# Reshaping a nanobody against a Spiroplasma leucine-rich repeat protein

The target is a BspA family leucine-rich repeat surface protein from Spiroplasma, and the sequence used here may be only one domain of it. Proteins of this type are built from short repeats stacked side by side.

Target sequence: MPKTIKEVPDKLPSEITSLNFMFLGASQFNQDLSTWDVSRVEDMVGTFANTLAFNQDISKWDSSKVVDMGYMFYKASLFNKDLSKWNVNEVLWHGWFAKNSEFENDPNKWPKFKN

The binder is a nanobody, a single antibody domain that reaches its target mainly through three loops, CDR1 to CDR3. Residues are numbered sequentially along each chain, not by an antibody scheme.

Starting binder: QVQLVESGGGLVQAGGSLRLSCAASRSLSIFSLMGWYRQAPGKQRELVADIFGERITVYADSVKGRFTIARDNAKNTAYLQMNSLKPEDTAVYYCNAPDRDSEGEELWGQGTQVTVSS

Co-folded model of the target and the binder:
């Protein structure tokens, strides 16, 4: 069974290049992640999939190296912050980015995917 | 186009077990989602279980501890082991996946009937 994460460090370790499934199914997690340096992250597959409480502003994340955002908010219950300014020029696939989530209802807030 | 084919449904007594299979006609991405849904007569289709790759799983609360989803990527097949079956598990079971070749078009199988008698 997946573990429910409640807290993470204030800084993302610099060796981390993938956030795949990091918060999958987290029921109570809602910590401010704005201080994380994600500029080296290459994959965000399912990062907040099935989250129940997460709704923190991550609009300032540097997403410029990310190539895959598939399922990132799949079935995320509350998340609805404006990500429309994210640099997604390198994203190759974003299928089901927000399918069956609250965020699905606000596509104007999604990153402006090119494909 | 990738085809999904379910098998393994049938009639079983309450407390019994069934194993469903969902075979994909060709390889899907290792991180691809495969899932099982079910629909009972007069009800909406509901999630049973999702699996991402071979090890990352999510279950509906109503089946936790009784059902196990697994995936064998070498065979392009997902499995649903259903133990301790109850009459309320009676439904048509569908497998589901995004088609990465068509930008995530939703793929559904034809469904397999599971009937749990009291």
């Amino acid at each position: 069974m997946p573990k429910t994460i409640k807290e993470v460090p204030d800084k993302l370790p610099s060796e981390i290049t993938s956030l795949n499934f990091m918060f999958l199914g987290a029921s109570q997690f809602n910590q401010d992640l704005s201080t994380w340096d994600v500029s080296r992250v290459e994959d965000m597959v399912g990062t907040f999939a099935n989250t129940l409480a997460f709704n923190q502003d991550i609009s300032k994340w540097d997403s410029s190296k990310v190539v895959d955002m598939g399922y990132m908010f799949y079935k995320a219950s509350l998340f609805n912050k404006d990500l429309s300014k994210w640099n997604v020029n390198e994203v190759l696939w974003h299928g089901w980015f927000a399918k069956n989530s609250e965020f699905e209802n606000d596509p104007n807030k999604w990153p402006k995917f090119k494909n | 186009q990738v085809q999904l084919v379910e098998s393994g449904g049938g009639l079983v007594q309450a407390g019994g077990s069934l194993r469903l299979s969902c075979a994909a006609s060709r390889s899907l991405s290792i991180f691809s989602l495969m899932g099982w849904y079910r629909q009972a007569p007069g009800k909406q289709r509901e999630l049973v279980a999702d699996i991402f790759g071979e090890r990352i799983t999510v279950y509906a609360d109503s089946v936790k501890g009784r059902f196990t989803i697994a995936r064998d990527n070498a065979k392009n097949t997902a499995y649903l082991q259903m133990n301790s079956l109850k009459p309320e598990d009676t439904a048509v079971y569908y497998c589901n996946a995004p088609d990465r070749d068509s930008e995530g078009e939703e793929l559904w199988g034809q469904g397999t009937q599971v009937t749990v008698s009291s």

The structures and outcomes described here are all computational predictions; none has been measured or tested by experiment.

The site is a set of target loops rich in aromatic residues. Y71 and Y74 sit centrally, F21 and L24 face CDR2, and W93 and W96 face CDR3. Two lysines, K75 and K99, add positive charge. In the starting pose, binder L33 and F52 pack against the tyrosines, while binder D50 and E106 form salt bridges with K75 and K99.

## P98Y

P98 lies in CDR3, where it packs on target Y71 and W96. The mutation swaps a compact ring for a large aromatic one.

The binder with P98Y should bind the target more avidly than the running best, and it becomes the new running best. Y98 keeps both contacts and adds G95. Elsewhere there is a trade: F31 gains a backbone H-bond to Y71, while D50 loses its salt bridge with K75. The broader aromatic surface probably suits this tyrosine- and tryptophan-rich patch.

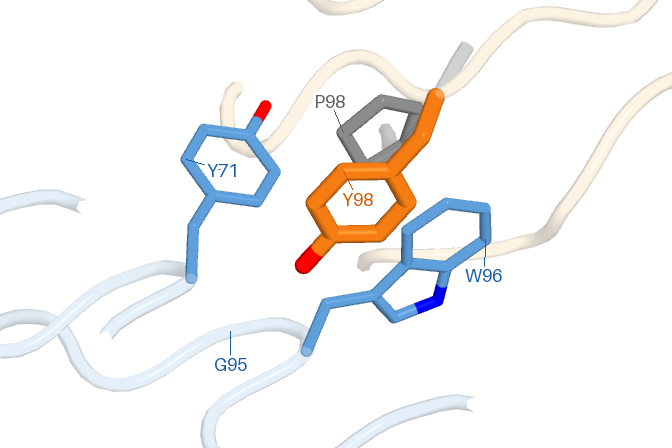
Close-up of P98Y with target residues Y71, G95 and W96; the old side chain is gray, the new one orange and the target blue. Here and below, any dashes link polar atoms that lie close in one sampled model; the text goes by what most predictions agree on, which may be fewer bonds.

## I56N

I56, in CDR2, packs on target F21. The mutation replaces a greasy side chain with a polar one of similar size.

Predicted outcome of I56N: it stabilizes the complex with the target, and the mutant is carried forward. N56 still packs on F21. Around it, F31 now reaches V45, F52 reaches L24, and the D50 salt bridge with K75 returns. The asparagine may simply be more comfortable if the spot stays partly exposed to water.

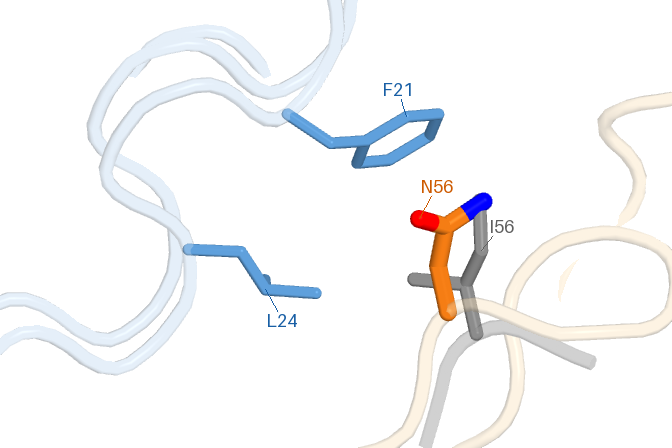
Close-up of I56N, with target residues F21 and L24.

## D50L + N56I + E106D

This mutant changes three positions. D50 (CDR2) holds an H-bond to target Y74 and a salt bridge with K75; N56 packs on F21; E106 (CDR3) packs on W96. The second mutation restores the original isoleucine, and the third shortens an acid.

With D50L + N56I + E106D, the overall complex seems much more loosely bound in the model, so the running best stays. No reliable pose emerges, so there are no new contacts to read. Loss of the negative charge facing K75 is a plausible contributor, but the three mutations cannot be separated.

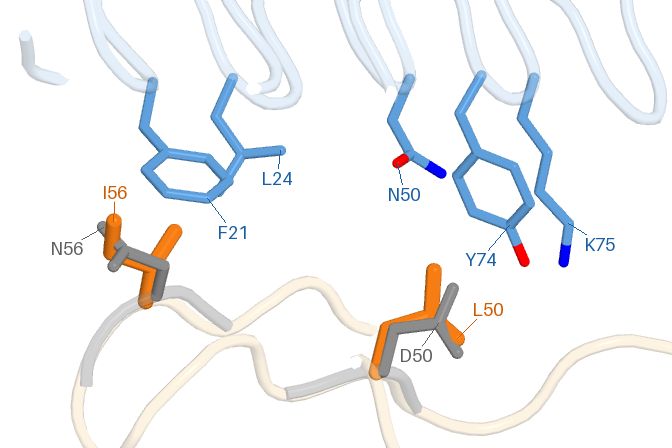
D50L and N56I laid onto the earlier design's pose, near target residues F21, L24, N50, Y74 and K75.

## E103P

E103 sits in CDR3 without any lasting contact to the target. Proline removes its charge and stiffens the backbone.

Scoring E103P suggests essentially unchanged binding to the target, and the running best stays. P103 finds no lasting contact either. With no interaction to lose or gain, a neutral prediction is unsurprising.

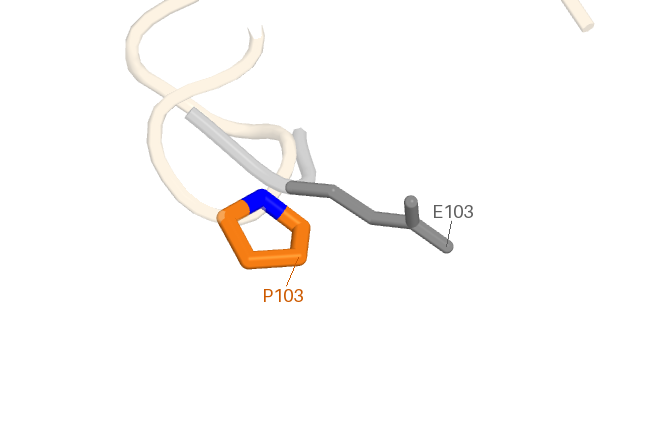
Close-up of E103P, where no target residue is close enough to be drawn.

## F52A + R100H + D101A

F52 (CDR2) packs on target F21, L24, Y71 and Y74. R100 (CDR3) forms a salt bridge with D68 and packs on Y71, and its neighbor D101 only just reaches W93. All three side chains are cut down or altered together.

The binder with F52A + R100H + D101A should bind the target far less avidly than the running best, which is kept. The model settles on no trustworthy pose. Losing the large aromatic ring at 52 likely hurts, though the shared result cannot be assigned to one mutation.

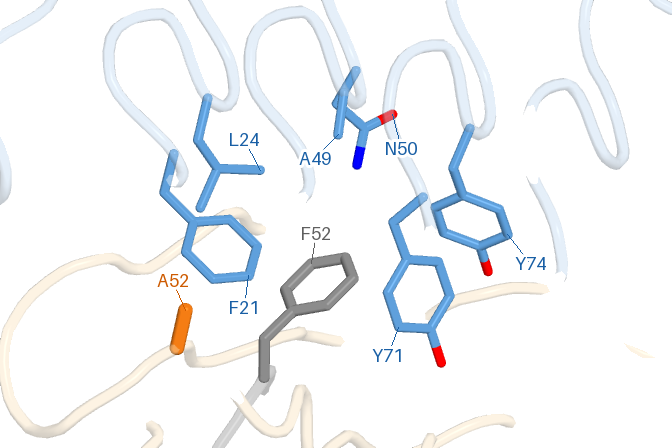
Close-up of F52A, with target residues F21, L24, A49, N50, Y71 and Y74.

## D101G

Here D101 changes alone, from an acid at the edge of W93 to a residue with no side chain.

Predicted outcome of D101G: it leaves the complex with the target essentially unchanged, and the running best stays. G101 makes no lasting contact. The aspartate had little hold on the target in this pose, so there was probably little to give up.

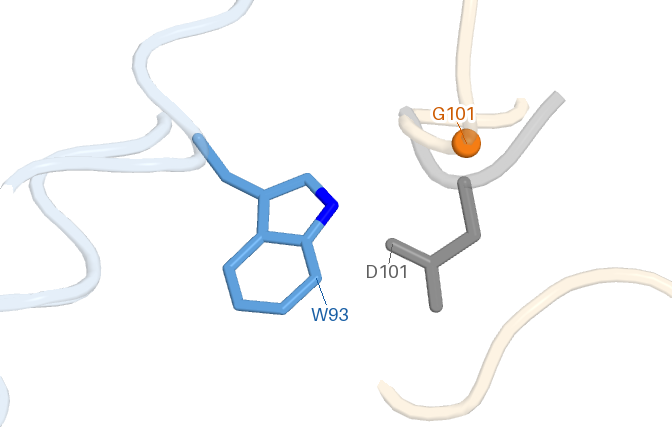
Close-up of D101G, with target residue W93.

## L33G

L33, in CDR1, is central: its side chain packs on target Y71, Y74 and W96, and its backbone H-bonds to Y71. Glycine strips the side chain away.

With L33G, the overall complex seems far more loosely bound by prediction, so the running best is retained. G33 only grazes Y71. Y98 picks up Y74, and R100 gains a backbone H-bond to Y71 and packing on G95, yet these do not compensate. The likely reason is the hydrophobic bulk missing between aromatic residues.

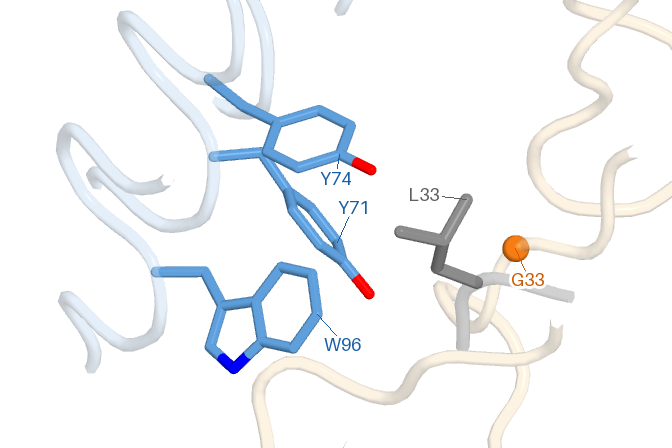
Close-up of L33G, with target residues Y71, Y74 and W96.

## F52L

F52 returns, this time alone. The mutation keeps a hydrophobic side chain at the position but gives up the aromatic ring that covers F21, L24, Y71 and Y74.

Scoring F52L suggests much poorer binding to the target, and the running best stays. L52 holds F21 and Y71 but lets go of L24 and Y74. N56 takes up L24, while Y37 loses its H-bond to K75. Leucine is probably too small to span the whole patch.

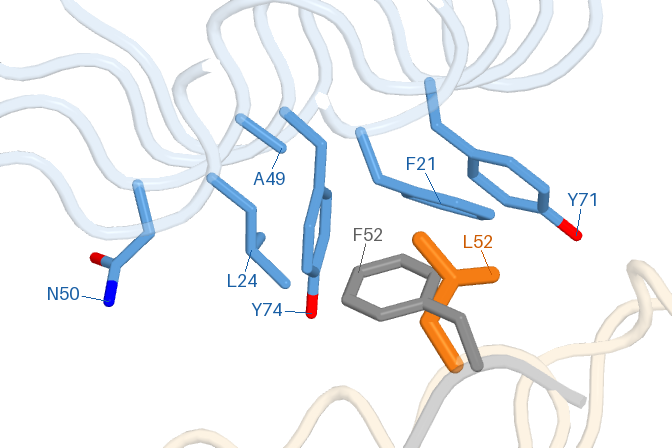
Close-up of F52L, with target residues F21, L24, A49, N50, Y71 and Y74.

## L33K

The central CDR1 leucine is now exchanged for lysine, which is long enough to reach the same Y71, Y74 and W96 but carries a positive charge.

The binder with L33K should bind the target less avidly than the running best, which remains in place. K33 preserves all of the leucine's contacts, including the backbone H-bond to Y71, but F31 loses V45 and R100 loses Y71. Placing a charge where a hydrophobic side chain sat among aromatic residues is the probable cost.

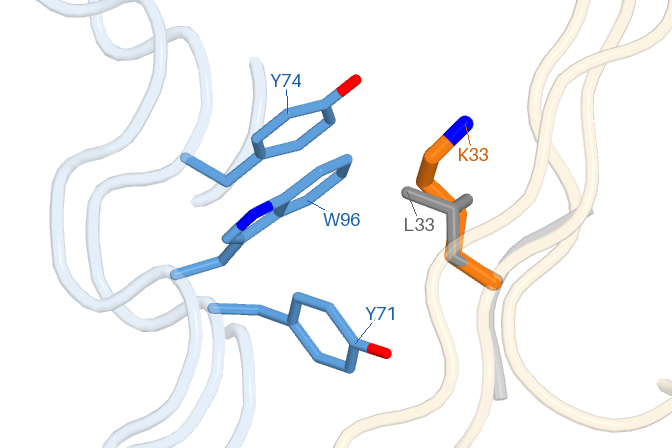
Close-up of L33K, with target residues Y71, Y74 and W96.

## L33Y

The same leucine becomes tyrosine: larger and aromatic, with a polar hydroxyl but no charge.

Predicted outcome of L33Y: it leaves the complex with the target about as stable as before, so the mutant is not carried forward. Y33 keeps the packing on Y71, Y74 and W96 and the backbone H-bond. D50 gains an H-bond to target N50, and E106 a salt bridge with K99. An uncharged aromatic ring apparently fills the leucine's role without improving on it.

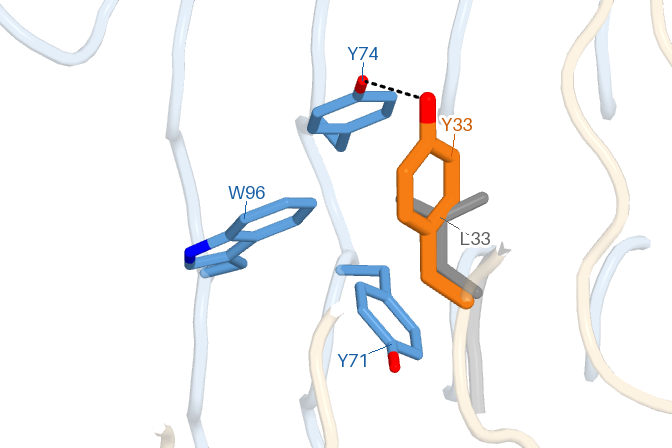
Close-up of L33Y, with target residues Y71, Y74 and W96.

## S32Q

S32 neighbors L33 in CDR1 and makes only a slight contact with target Y71. Glutamine is longer and still polar.

With S32Q, the overall complex seems more loosely bound in the model, and the running best stays. Q32 touches Y71 no better than serine did. R100 shifts from Y71 to W93, and N56 gains L24. These contacts do not clearly explain the decline; a longer, flexible side chain that earns no new partner may be part of it.

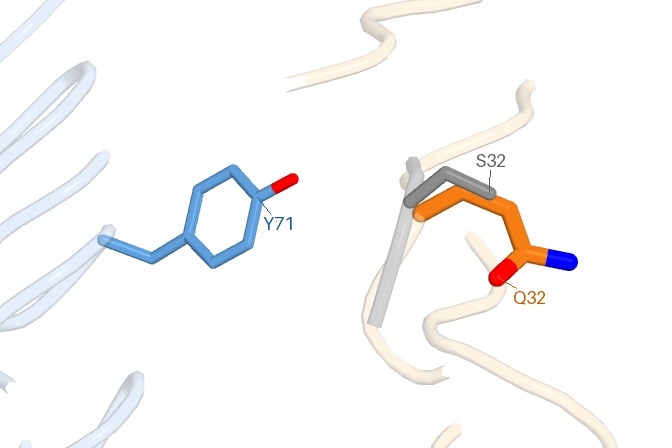
Close-up of S32Q, with target residue Y71.

## I30P + Y98L + E103P

I30 (CDR1) and E103 (CDR3) have no lasting target contacts, while Y98 packs on Y71, G95 and W96. This mutant combines two prolines with a smaller, non-aromatic residue at 98.

Scoring I30P + Y98L + E103P suggests better binding to the target, making this the new running best. L98 packs on Y74 and W96 and H-bonds to Y71 through its backbone. P103 now brushes G95 and W96, D99 gains a backbone H-bond to W96, and R100 packs on D68 and G70. Leucine evidently still offers hydrophobic contact, but the gain belongs to the set; only E103P had been tried alone, with a neutral result on the earlier background.

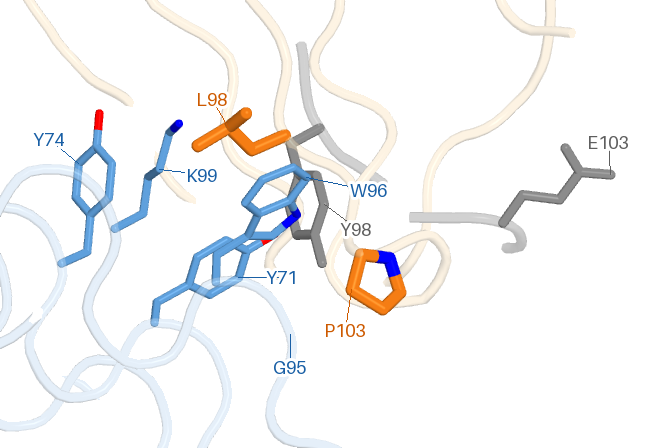
Close-up of Y98L and E103P, with target residues Y71, Y74, G95, W96 and K99.

## F52Y + L98H + S102L

F52 still covers F21, L24, Y71 and Y74; L98 has the contacts just described; S102 (CDR3) lightly touches W96. The mutations add a hydroxyl at 52, a polar ring at 98 and a greasy side chain at 102.

The binder with F52Y + L98H + S102L should bind the target far less avidly than the running best, which is kept. Y52 retains the packing and adds an H-bond to target N50, and H98 gains contacts with Y71 and Y74. However, L33 loses its backbone H-bond to Y71, Y37 its H-bond to Y74, and E106 its salt bridge with K99. Those losses may outweigh the local gains, but no single mutation can be blamed.

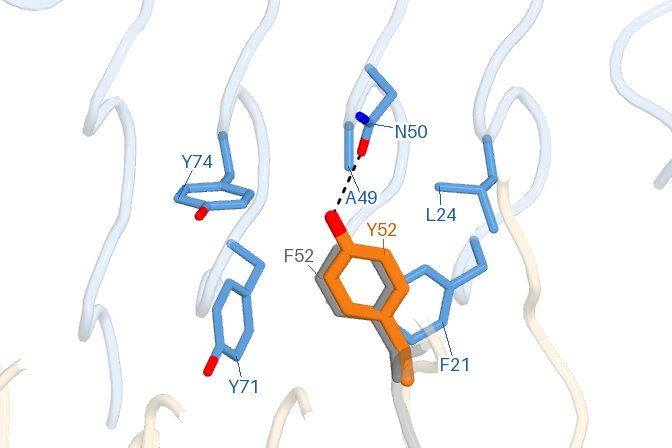
Close-up of F52Y, with target residues F21, L24, A49, N50, Y71 and Y74.

## N56D

N56 packs on target F21. Aspartate is nearly the same size but negatively charged.

Predicted outcome of N56D: it destabilizes the complex with the target, and the running best stays. D56 packs on F21 just as asparagine did, so the contacts do not account for the drop. A charge placed against an aromatic ring is a reasonable suspect.

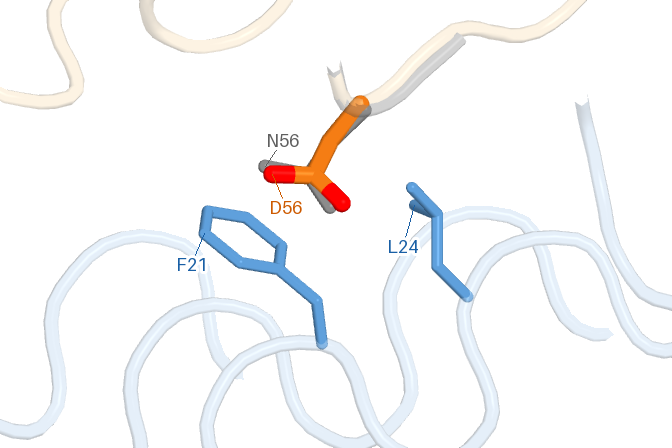
Close-up of N56D, with target residues F21 and L24.

## F31E

F31, in CDR1, packs on target F21 and V45. Glutamate replaces that aromatic ring with an acid.

With F31E, the overall complex seems about as tightly bound by prediction, so the running best stays. E31 abandons F21 and V45 and merely skims Y71, and R100 loses its packing on D68 and G70. In return, Y37 packs on K75, F52 on A49 and V58 on G25. These new contacts may offset the missing ring.

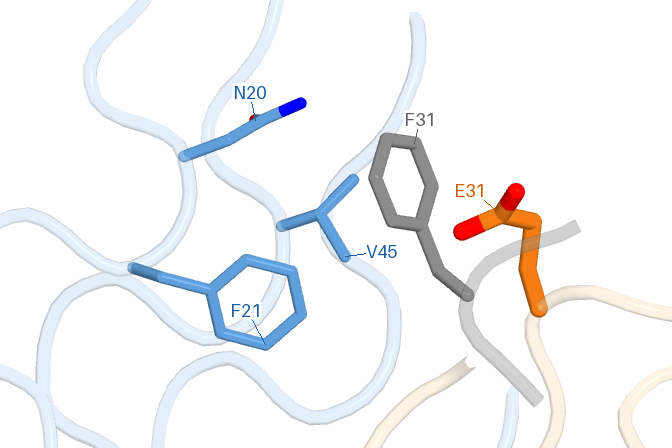
Close-up of F31E, with target residues N20, F21 and V45.

## D50W

D50 now H-bonds to target N50. Tryptophan trades this small acid for the bulkiest side chain available.

Scoring D50W suggests far poorer binding to the target, and the running best is unchanged. W50 packs on N50, Y74 and K75, but L33 loses Y71, F52 loses Y74, and Y37 loses its H-bond to Y74. The bulk probably disturbs neighbors that matter more than the surface it gains.

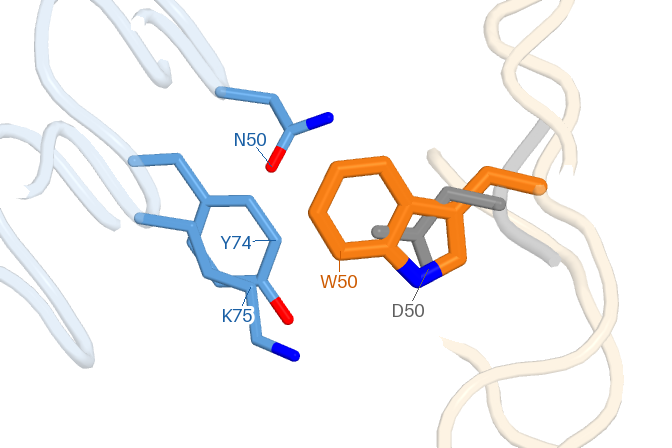
Close-up of D50W, with target residues N50, Y74 and K75.

## The final design

The overall best is the I30P + Y98L + E103P mutant, which also retains I56N. Relative to the starting binder it carries I30P, I56N, P98L and E103P, and it is predicted to bind far better.

Final binder: QVQLVESGGGLVQAGGSLRLSCAASRSLSPFSLMGWYRQAPGKQRELVADIFGERNTVYADSVKGRFTIARDNAKNTAYLQMNSLKPEDTAVYYCNALDRDSPGEELWGQGTQVTVSS

In its confidently modeled interface, F52 spans F21, L24, Y71 and Y74, L33 packs on both tyrosines, and L98 covers Y74 and W96. R100 forms a salt bridge with D68, and E106 forms one with K99.

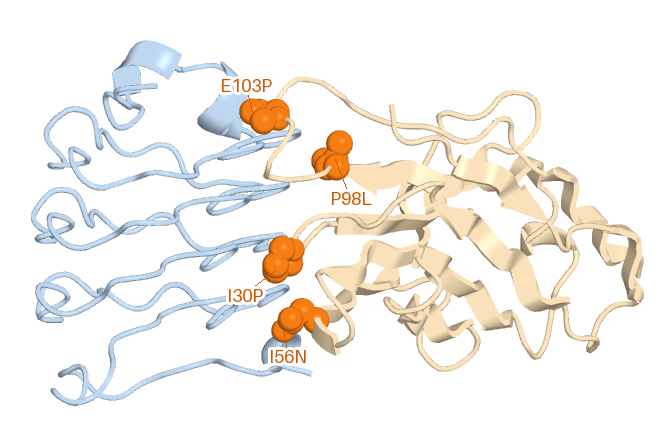
The whole final complex, with the target pale blue, the binder pale orange and the side chains that differ from the start shown as orange spheres.

## What this target wants from a binder

The predictions favor a hydrophobic core aimed at Y71 and Y74. Position 52 wants phenylalanine: leucine alone is far worse, and alanine and tyrosine appear only in groups that fare badly. Position 33 wants an uncharged side chain with bulk, since leucine and tyrosine perform alike, lysine is worse and glycine far worse. At 98, tyrosine improves on proline; leucine looks good too, but only as part of a set, and histidine appears only in a poor one.

Around that core, polarity needs care. Position 56 favors neutral asparagine over isoleucine or aspartate. Position 50 favors a small acid near K75 and target N50; tryptophan there is strongly disfavored, and leucine appears only in a group that does badly. Keeping R100 opposite D68 and E106 opposite K99 makes chemical sense, though neither was tested alone.

The edges are more forgiving. F31E and E103P are neutral, as is D101G, although D101 gains an H-bond to W93 in the final pose and was not retested there. S32Q shows that an edge position can still be sensitive. What to avoid, then, is shrinking the central hydrophobic residues, placing charge at positions 33 or 56, or forcing bulk into position 50.